Scientist: The target is antibiotic biosynthesis monooxygenase from Glycomyces: MRSHRPHHNARAAPVQSSIGSGYGGAMIVVHAYVYAQTEHREAYRAGLQAMREATLAGDAGCLEYSVWADSDDPDKFVFVERWTDLASLKAHIDAPHHVGASAALEALRARPADIHVFEAEPIDL

The starting nanobody, numbered sequentially, is: QVQLQESGGGLVQAGGSLRLSCAASGSNSDFIIAGWYRQAPGKQREFVAISHDDKGPYAGSVKGRFTISRDNAKNTVYLQMNSLEPEDTAVYYCNVLVEDRFYWGQGTQVTVSA

Here is the predicted structure of the unmutated complex.
């Protein structure tokens, strides 16, 4: 952060991006819960890691893309994602690497992915 | 970096057999995931078979007729297709996960005539 109040008009001014929702929209948060078939868990986990690497390497607007394992259910994983705007997320979903990796992983999944998408802005505590 | 070369497609009469091959070059690492997918005109790409263990999985429509196998020494995955039916007509794609990346082949056409 610049030491000079970098013109941050105090109030979550970037929230003003909300007035430009036709312009760029707010930050997008995604939590995608995915479930491996137990017998394919290790291959599935490797595939999730490969999707993360491709996303981080090439998908514009990606602010965070991490993969976490559940502490109790070894077959349960979650992607934790942040995107600059909805357009960036849509481009990621349609990217050849994502379409291809999703197709490869579908056969190893135990149940449909459970995907939650939010518009959000960070707040201080 | 990794290149996939598919072969074995072509025209065959219903009831016939084909064997597809997909050889990888540019890496000495074993496949973590290796599989076959297909796309018929006007349809979404569908999974056909994945070679992760001895038993697949296989798509229901091909189970018992198709067998996936691999030869790690040759970095090659195969699809033996028996008892072919016209609805098996599609472009068949090889897909592999090597190290930390997925790679897709260009596809090979399989056409099954009645």
């Amino acid at each position: 952060m610049r030491s000079h109040r970098p013109h941050h008009n105090a109030r979550a001014a970037p929230v003003q991006s909300s007035i430009g929702s036709g312009y760029g929209g707010a930050m997008i948060v995604v939590h995608a819960y995915v479930y491996a078939q137990t017998e394919h868990r290790e291959a599935y986990r490797a595939g999730l890691q490969a999707m993360r690497e491709a996303t981080l390497a090439g998908d514009a607007g990606c602010l965070e893309y991490s993969v976490w394992a559940d502490s109790d259910d070894p077959d349960k994983f979650v992607f934790v994602e942040r995107w600059t705007d909805l357009a960036s997320l849509k481009a990621h979903i349609d990217a050849p690497h994502h379409v291809g990796a999703s197709a490869a992983l579908e056969a190893l999944r135990a149940r449909p992915a459970d995907i939650h998408v939010f518009e959000a802005e960070p707040i201080d505590l | 970096q990794v290149q996939l070369q598919e072969s074995g497609g072509g025209l065959v009469q219903a009831g016939g057999s084909l064997r597809l091959s997909c050889a990888a070059s540019g890496s000495n690492s074993d496949f973590i995931i290796a599989g076959w997918y297909r796309q018929a005109p006007g349809k979404q790409r569908e999974f056909v078979a994945i070679s992760h263990d001895d038993k697949g999985p296989y798509a229901g429509s091909v189970k018992g007729r198709f067998t996936i196998s691999r030869d790690n020494a040759k970095n090659t995955v195969y699809l033996q297709m028996n008892s072919l039916e016209p609805e098996d007509t599609a472009v068949y794609y090889c897909n592999v996960l090597v190290e930390d990346r997925f790679y897709w082949g260009q596809g090979t056409q399989v056409t099954v005539s009645a």

Colleague: All structures and binding outcomes here come from computation rather than measurement.

Scientist: Is mutating the binder's leucine 97 to isoleucine and phenylalanine 102 to leucine predicted to strengthen or weaken binding?

Colleague: In CDR3, Leu97 touches target Ala46, while Phe102 nestles among target Gly47, Ala50, Ala101, Ala104 and Leu105. Predicted binding weakens greatly. No reliable pose emerges; perhaps those small helical residues need a broad ring covering them.

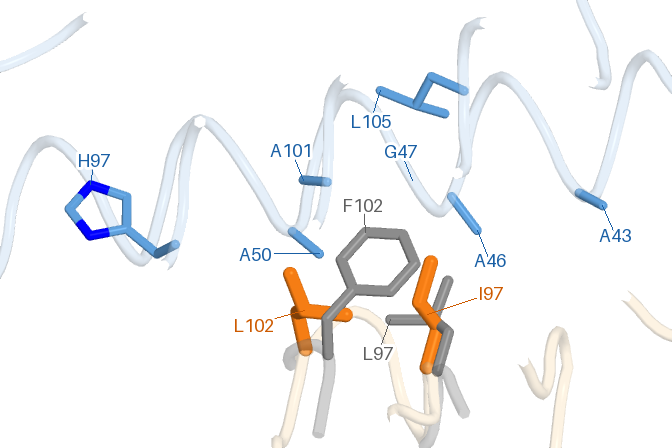
Leucine 97 to isoleucine and phenylalanine 102 to leucine (old gray, new orange), near target Ala46 and Ala101 (blue). Throughout, dashed lines are the polar contacts of just the one model drawn; some don't hold up in repeat predictions, and the text doesn't count them.

Scientist: Does isoleucine 33 to tyrosine, with phenylalanine 102 to leucine, sacrifice predicted strength?

Colleague: Ile33, in CDR1, meets target Ala43 and Leu108. Yes, predicted strength falls sharply. The pose is uncertain, and either mutation could be responsible.

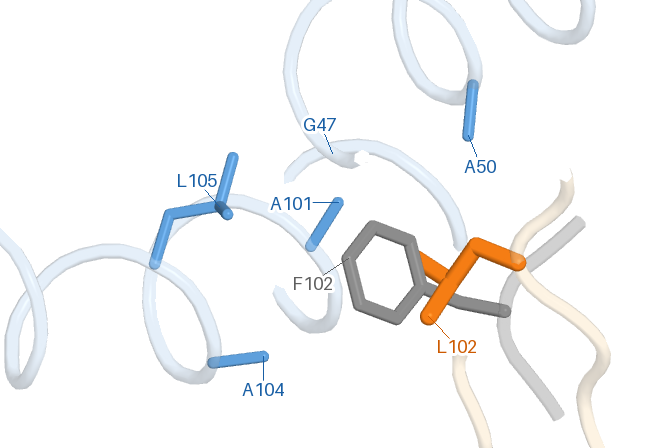
Phenylalanine 102 to leucine, near target Ala50 and Leu105.

Scientist: How does proline 57 to valine, with leucine 97 to tyrosine, rank against the start?

Colleague: Pro57, in CDR2, grazes target His40, Ala107 and Leu108. The start is predicted to bind far better. The variant lacks a dependable pose; tyrosine may fit poorly beside target Ala46.

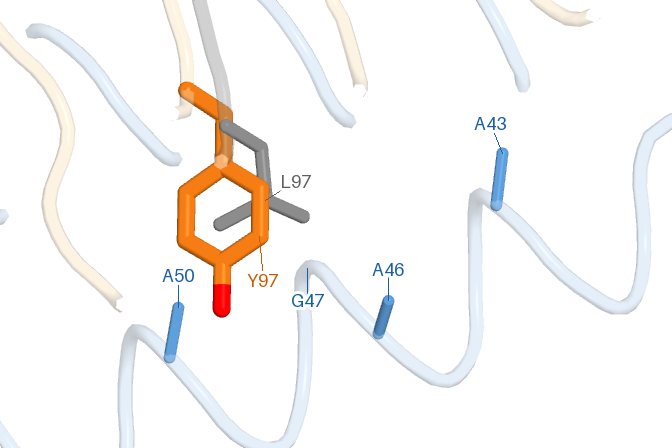
Leucine 97 to tyrosine, near target Ala46.

Scientist: Should aspartate 53 to asparagine, with aspartate 100 to glutamate, strengthen or weaken modelled binding?

Colleague: CDR2's Asp53 brushes target His40, and CDR3's Asp100 lies near the similarly negative target Glu53. Predicted binding strengthens, making this the current lead. Asn53 grazes target Glu39, and Pro57 settles against target Ala107. Glu100 retains the charge conflict, so the contacts explain little of the gain.

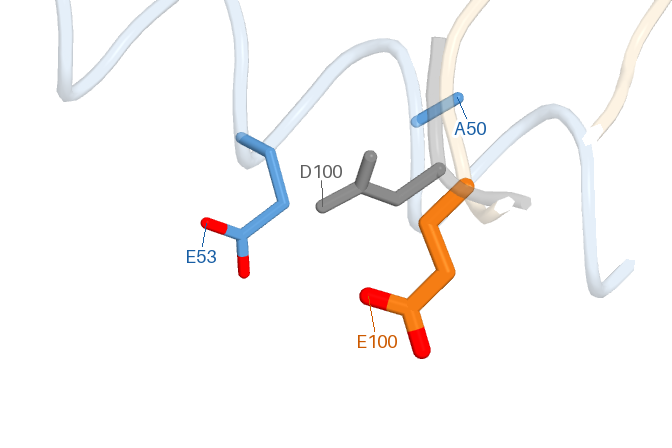
Aspartate 100 to glutamate, near target Ala50 and Glu53.

Scientist: Is glutamate 100 to tryptophan, with phenylalanine 102 to serine, expected to cost that lead strength?

Colleague: Glu100 neighbors target Glu53, and Phe102 covers the target's alanine-rich patch. Yes, the predicted loss is large, with no trustworthy pose. Small, polar serine probably cannot replace the ring's packing.

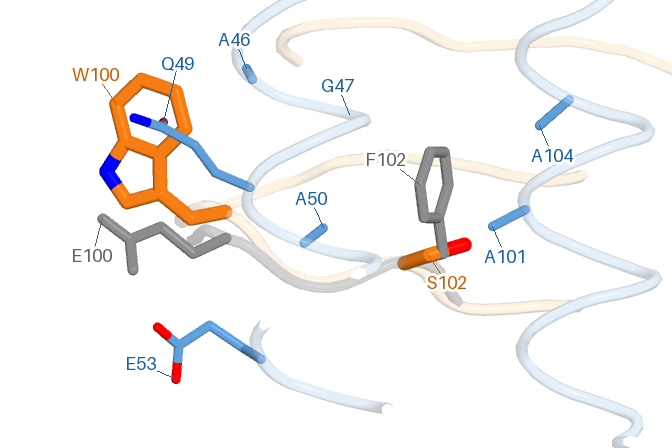
Glutamate 100 to tryptophan and phenylalanine 102 to serine, overlaid on the earlier pose near target Glu53 and Ala101.

Scientist: Which is predicted to bind more strongly, the current lead or isoleucine 50 to alanine with leucine 97 to isoleucine?

Colleague: CDR2's Ile50 contacts target Leu108, and Leu97 target Ala46. Predictions favor the lead by far. The replacements only skim target Ala107 and Gly47, respectively. Lost hydrophobic packing likely outweighs Glu100's new contacts with target Ala46 and Gln49.

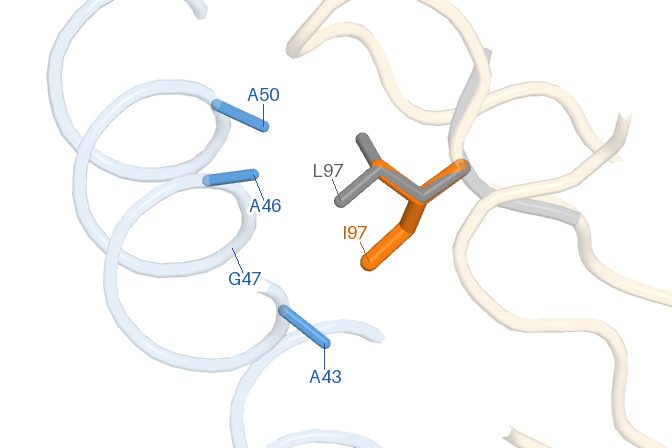
Leucine 97 to isoleucine, near target Ala46 and Gly47.

Scientist: Is glycine 56 to asparagine, with leucine 97 to tryptophan, expected to help or hurt?

Colleague: CDR2's Gly56 lightly touches target His40, while Leu97 rests on target Ala46. Predicted binding is much weaker. Asn56 makes no lasting contact, and Trp97 reaches target Ala54 and Ala101. The pose shifts, perhaps to accommodate tryptophan. Despite new contacts elsewhere, Ile32 loses target Ala43 and Ala46, and framework Tyr37 loses target Ala103.

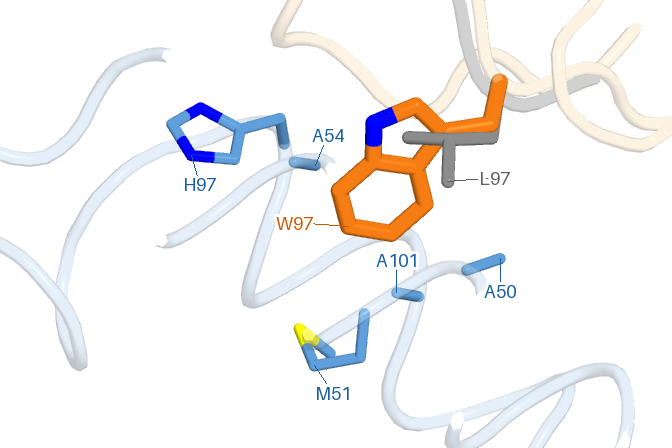
Leucine 97 to tryptophan near target Ala54 and Ala101, with the old binder overlaid on the new pose.

Scientist: Does isoleucine 32 to alanine, with asparagine 53 to phenylalanine, sacrifice computed strength?

Colleague: CDR1's Ile32 lies against target Ala43 and Ala46; Asn53 just reaches target Glu39. Yes, modelled binding drops steeply. Without a credible pose, lost packing and added bulk both remain possible causes.

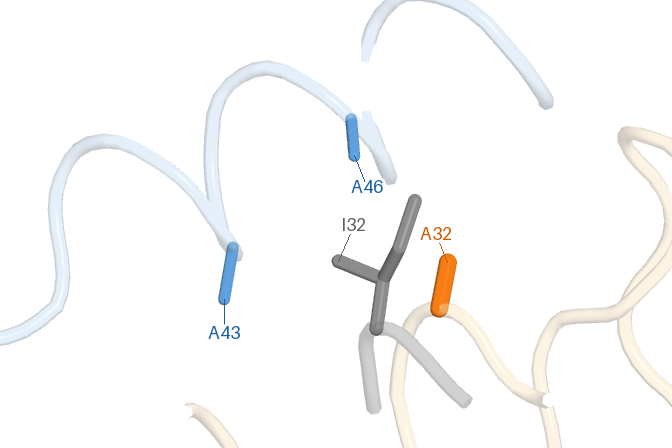
Isoleucine 32 to alanine, near target Ala43 and Ala46.

Scientist: Rank leucine 97 to arginine, with phenylalanine 102 to methionine, against the current lead.

Colleague: Both original residues cover nonpolar target surface. The lead is predicted to be far stronger. The variant's placement is unresolved, but burying arginine's charge there could be costly.

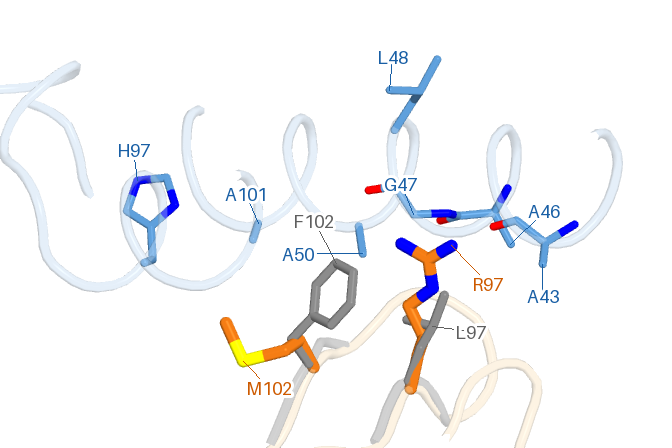
Leucine 97 to arginine and phenylalanine 102 to methionine, overlaid on the earlier pose near target Ala46 and Ala101.

Scientist: Would histidine 52 to asparagine, with phenylalanine 102 to methionine, strengthen or weaken predicted binding?

Colleague: CDR2's His52 hydrogen-bonds to target His40 and presses against it and Ala43. Computed binding weakens greatly. Asn52 keeps only the hydrogen bond, and Met102 only target Ala101 and Ala104. Ile32 and Pro57 also lose contacts, suggesting that the bond cannot compensate for thinner packing.

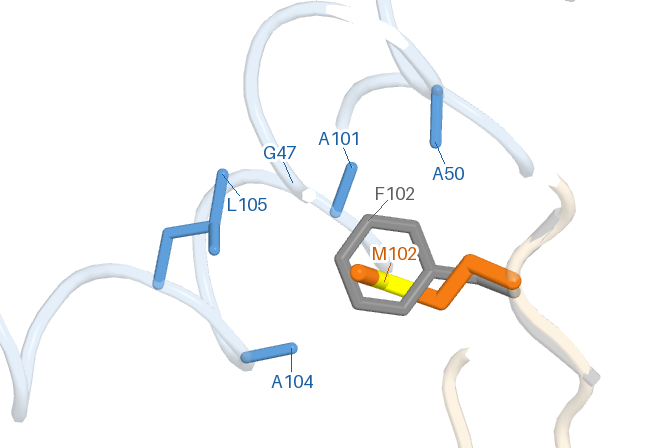
Phenylalanine 102 to methionine, near target Ala101 and Ala104.

Scientist: Is glutamate 100 to phenylalanine, with phenylalanine 102 to methionine, expected to give up strength?

Colleague: Glu100 sits by target Glu53, and Phe102 spans the alanine-rich patch. Yes, predicted binding is far weaker. Phe100 gains target Ala46 and Gln49, but Met102 misses target Gly47 and Ala50. A ring nearby seems no substitute for one at 102.

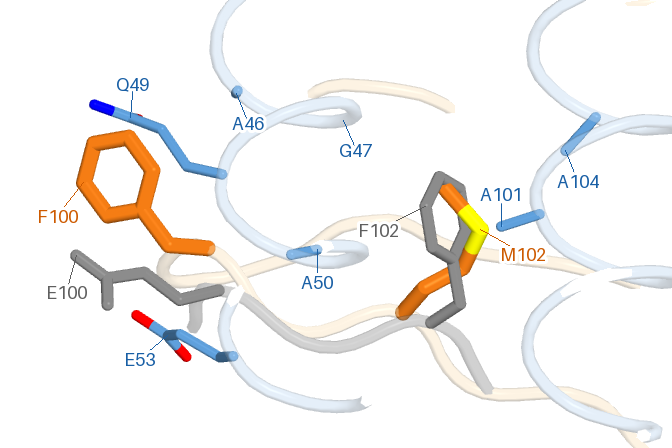
Glutamate 100 to phenylalanine and phenylalanine 102 to methionine, near target Gln49 and Ala50.

Scientist: How does arginine 101 to valine, with phenylalanine 102 to isoleucine, compare with the current lead?

Colleague: CDR3's Arg101 grazes target Ala50, which Phe102 also contacts. The lead remains far stronger in prediction. No convincing pose appears; branched isoleucine may poorly mimic a flat ring.

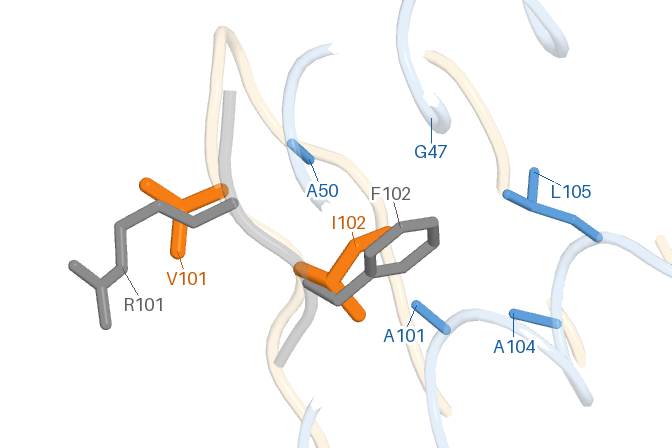
Arginine 101 to valine and phenylalanine 102 to isoleucine, overlaid on the earlier pose near target Ala50 and Leu105.

Scientist: Should proline 57 to serine, with phenylalanine 102 to threonine, help or hurt?

Colleague: Pro57 rests on target Ala107, and Phe102 on its usual patch. Predicted binding suffers heavily. The pose is unreliable, though both polar replacements plausibly give up hydrophobic contact.

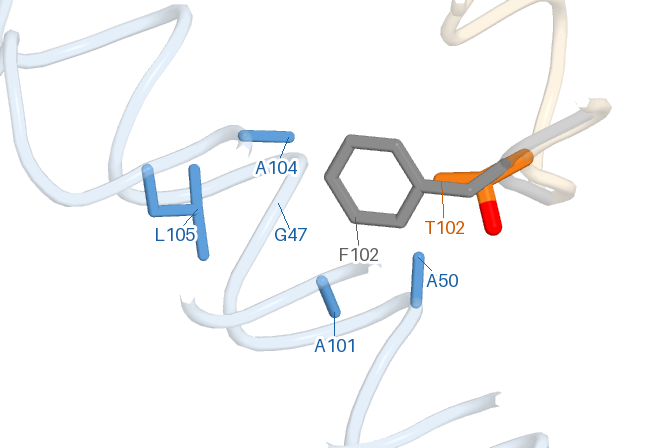
Phenylalanine 102 to threonine, overlaid on the earlier pose near target Ala50 and Ala104.

Scientist: Does proline 57 to leucine, with glutamate 100 to asparagine, sacrifice modelled strength?

Colleague: Before this step, Pro57 touches target Ala107 and Glu100 neighbors target Glu53. No, predicted strength improves, and both mutations join the current lead. Leu57 spans target His40 and Ala107. Asn100 hydrogen-bonds to target Ala50's backbone, and binder Lys55 to target Glu39's, although Ile32 loses target Ala43. Packing, hydrogen bonds and relieved repulsion may all contribute.

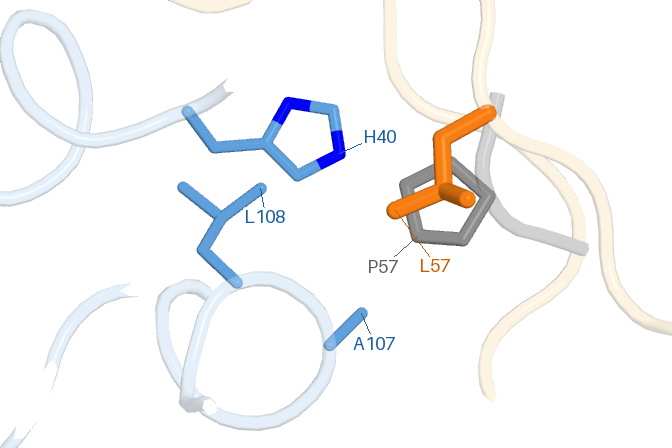
Proline 57 to leucine, near target His40, Ala107 and Leu108.

Scientist: Rank isoleucine 32 to valine, with asparagine 53 to aspartate, against that lead.

Colleague: Ile32 touches target Ala46, while Asn53 now has no stable contact. The variant is predicted to bind more strongly and becomes the current lead. Val32 merely brushes target Ala46 and Asp53 has no steady partner, so contacts don't explain the gain.

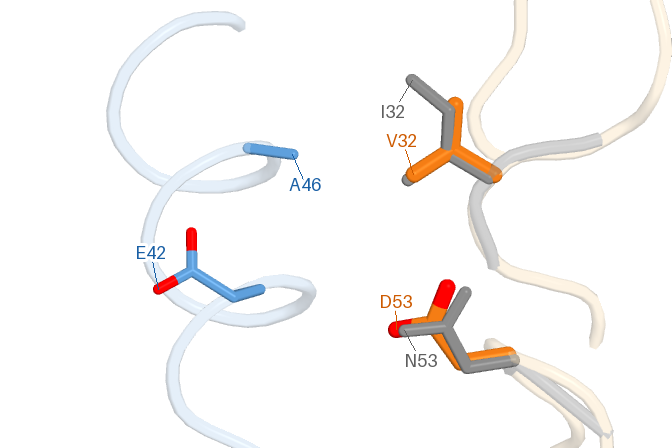
Isoleucine 32 to valine and asparagine 53 to aspartate, with target Glu42 and Ala46.

Scientist: Would isoleucine 33 to threonine, with phenylalanine 102 to leucine, strengthen or weaken computed binding?

Colleague: Ile33 meets target Ala43, and Phe102 still covers its patch. Predicted binding weakens sharply, leaving no clear pose. Both mutations shed nonpolar surface, which may be why.

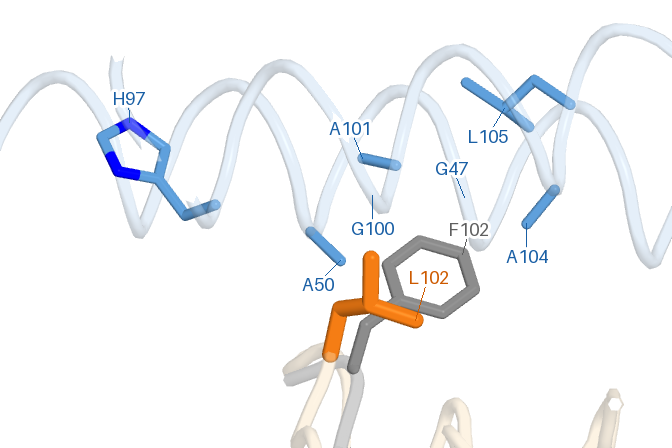
Phenylalanine 102 to leucine, near target Gly47 and Ala104.

Scientist: Is leucine 57 to serine, with asparagine 95 to leucine, expected to cost strength?

Colleague: Leu57 contacts target His40 and Ala107; CDR3's Asn95 skims target Ala104. Yes, predicted binding is weaker. Leu95 settles against target Ala104 and Asn100 against target Glu53, but Ser57 only grazes target Glu39 and His40, and Ile50 loses target Leu108. The CDR2 losses probably dominate.

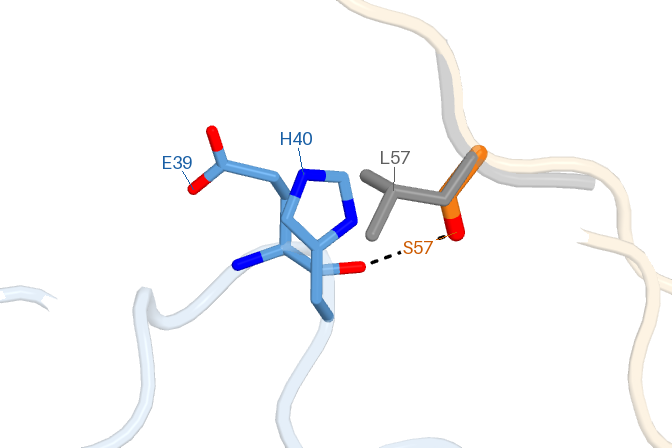
Leucine 57 to serine near target Glu39 and His40, with the old binder overlaid on the new pose.

Scientist: Which design is best overall?

Colleague: The one carrying Val32, Leu57 and Asn100, with Asp53 restored. It has a confidently modelled interface and far better predicted binding than the start: QVQLQESGGGLVQAGGSLRLSCAASGSNSDFVIAGWYRQAPGKQREFVAISHDDKGLYAGSVKGRFTISRDNAKNTVYLQMNSLEPEDTAVYYCNVLVENRFYWGQGTQVTVSA

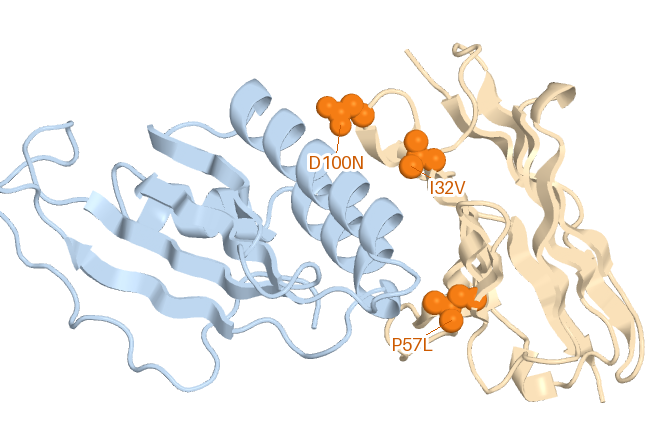
The final complex, with target pale blue, binder pale orange and side chains differing from the start as orange spheres.

Scientist: What does this target want from a binder?

Colleague: The predictions favor hydrophobic coverage of its alanine-rich helices, particularly by aromatic Phe102 and aliphatic Leu97, supported by Ile33, Ile50 and framework Tyr37, Phe47 and Trp104. Near target His40, they favor His52 for hydrogen bonding and packing, and leucine at 57. Near target Glu53, they favor neutral, polar Asn100. Binder Tyr37, Lys55, Asn100 and Trp104 all hydrogen-bond to the target's backbone.

They disfavor replacing Phe102 or Leu97, even conservatively, and trimming binder positions 32, 50 or 57 to alanine or serine. Every step pairs two mutations, however, so each individual preference remains an inference.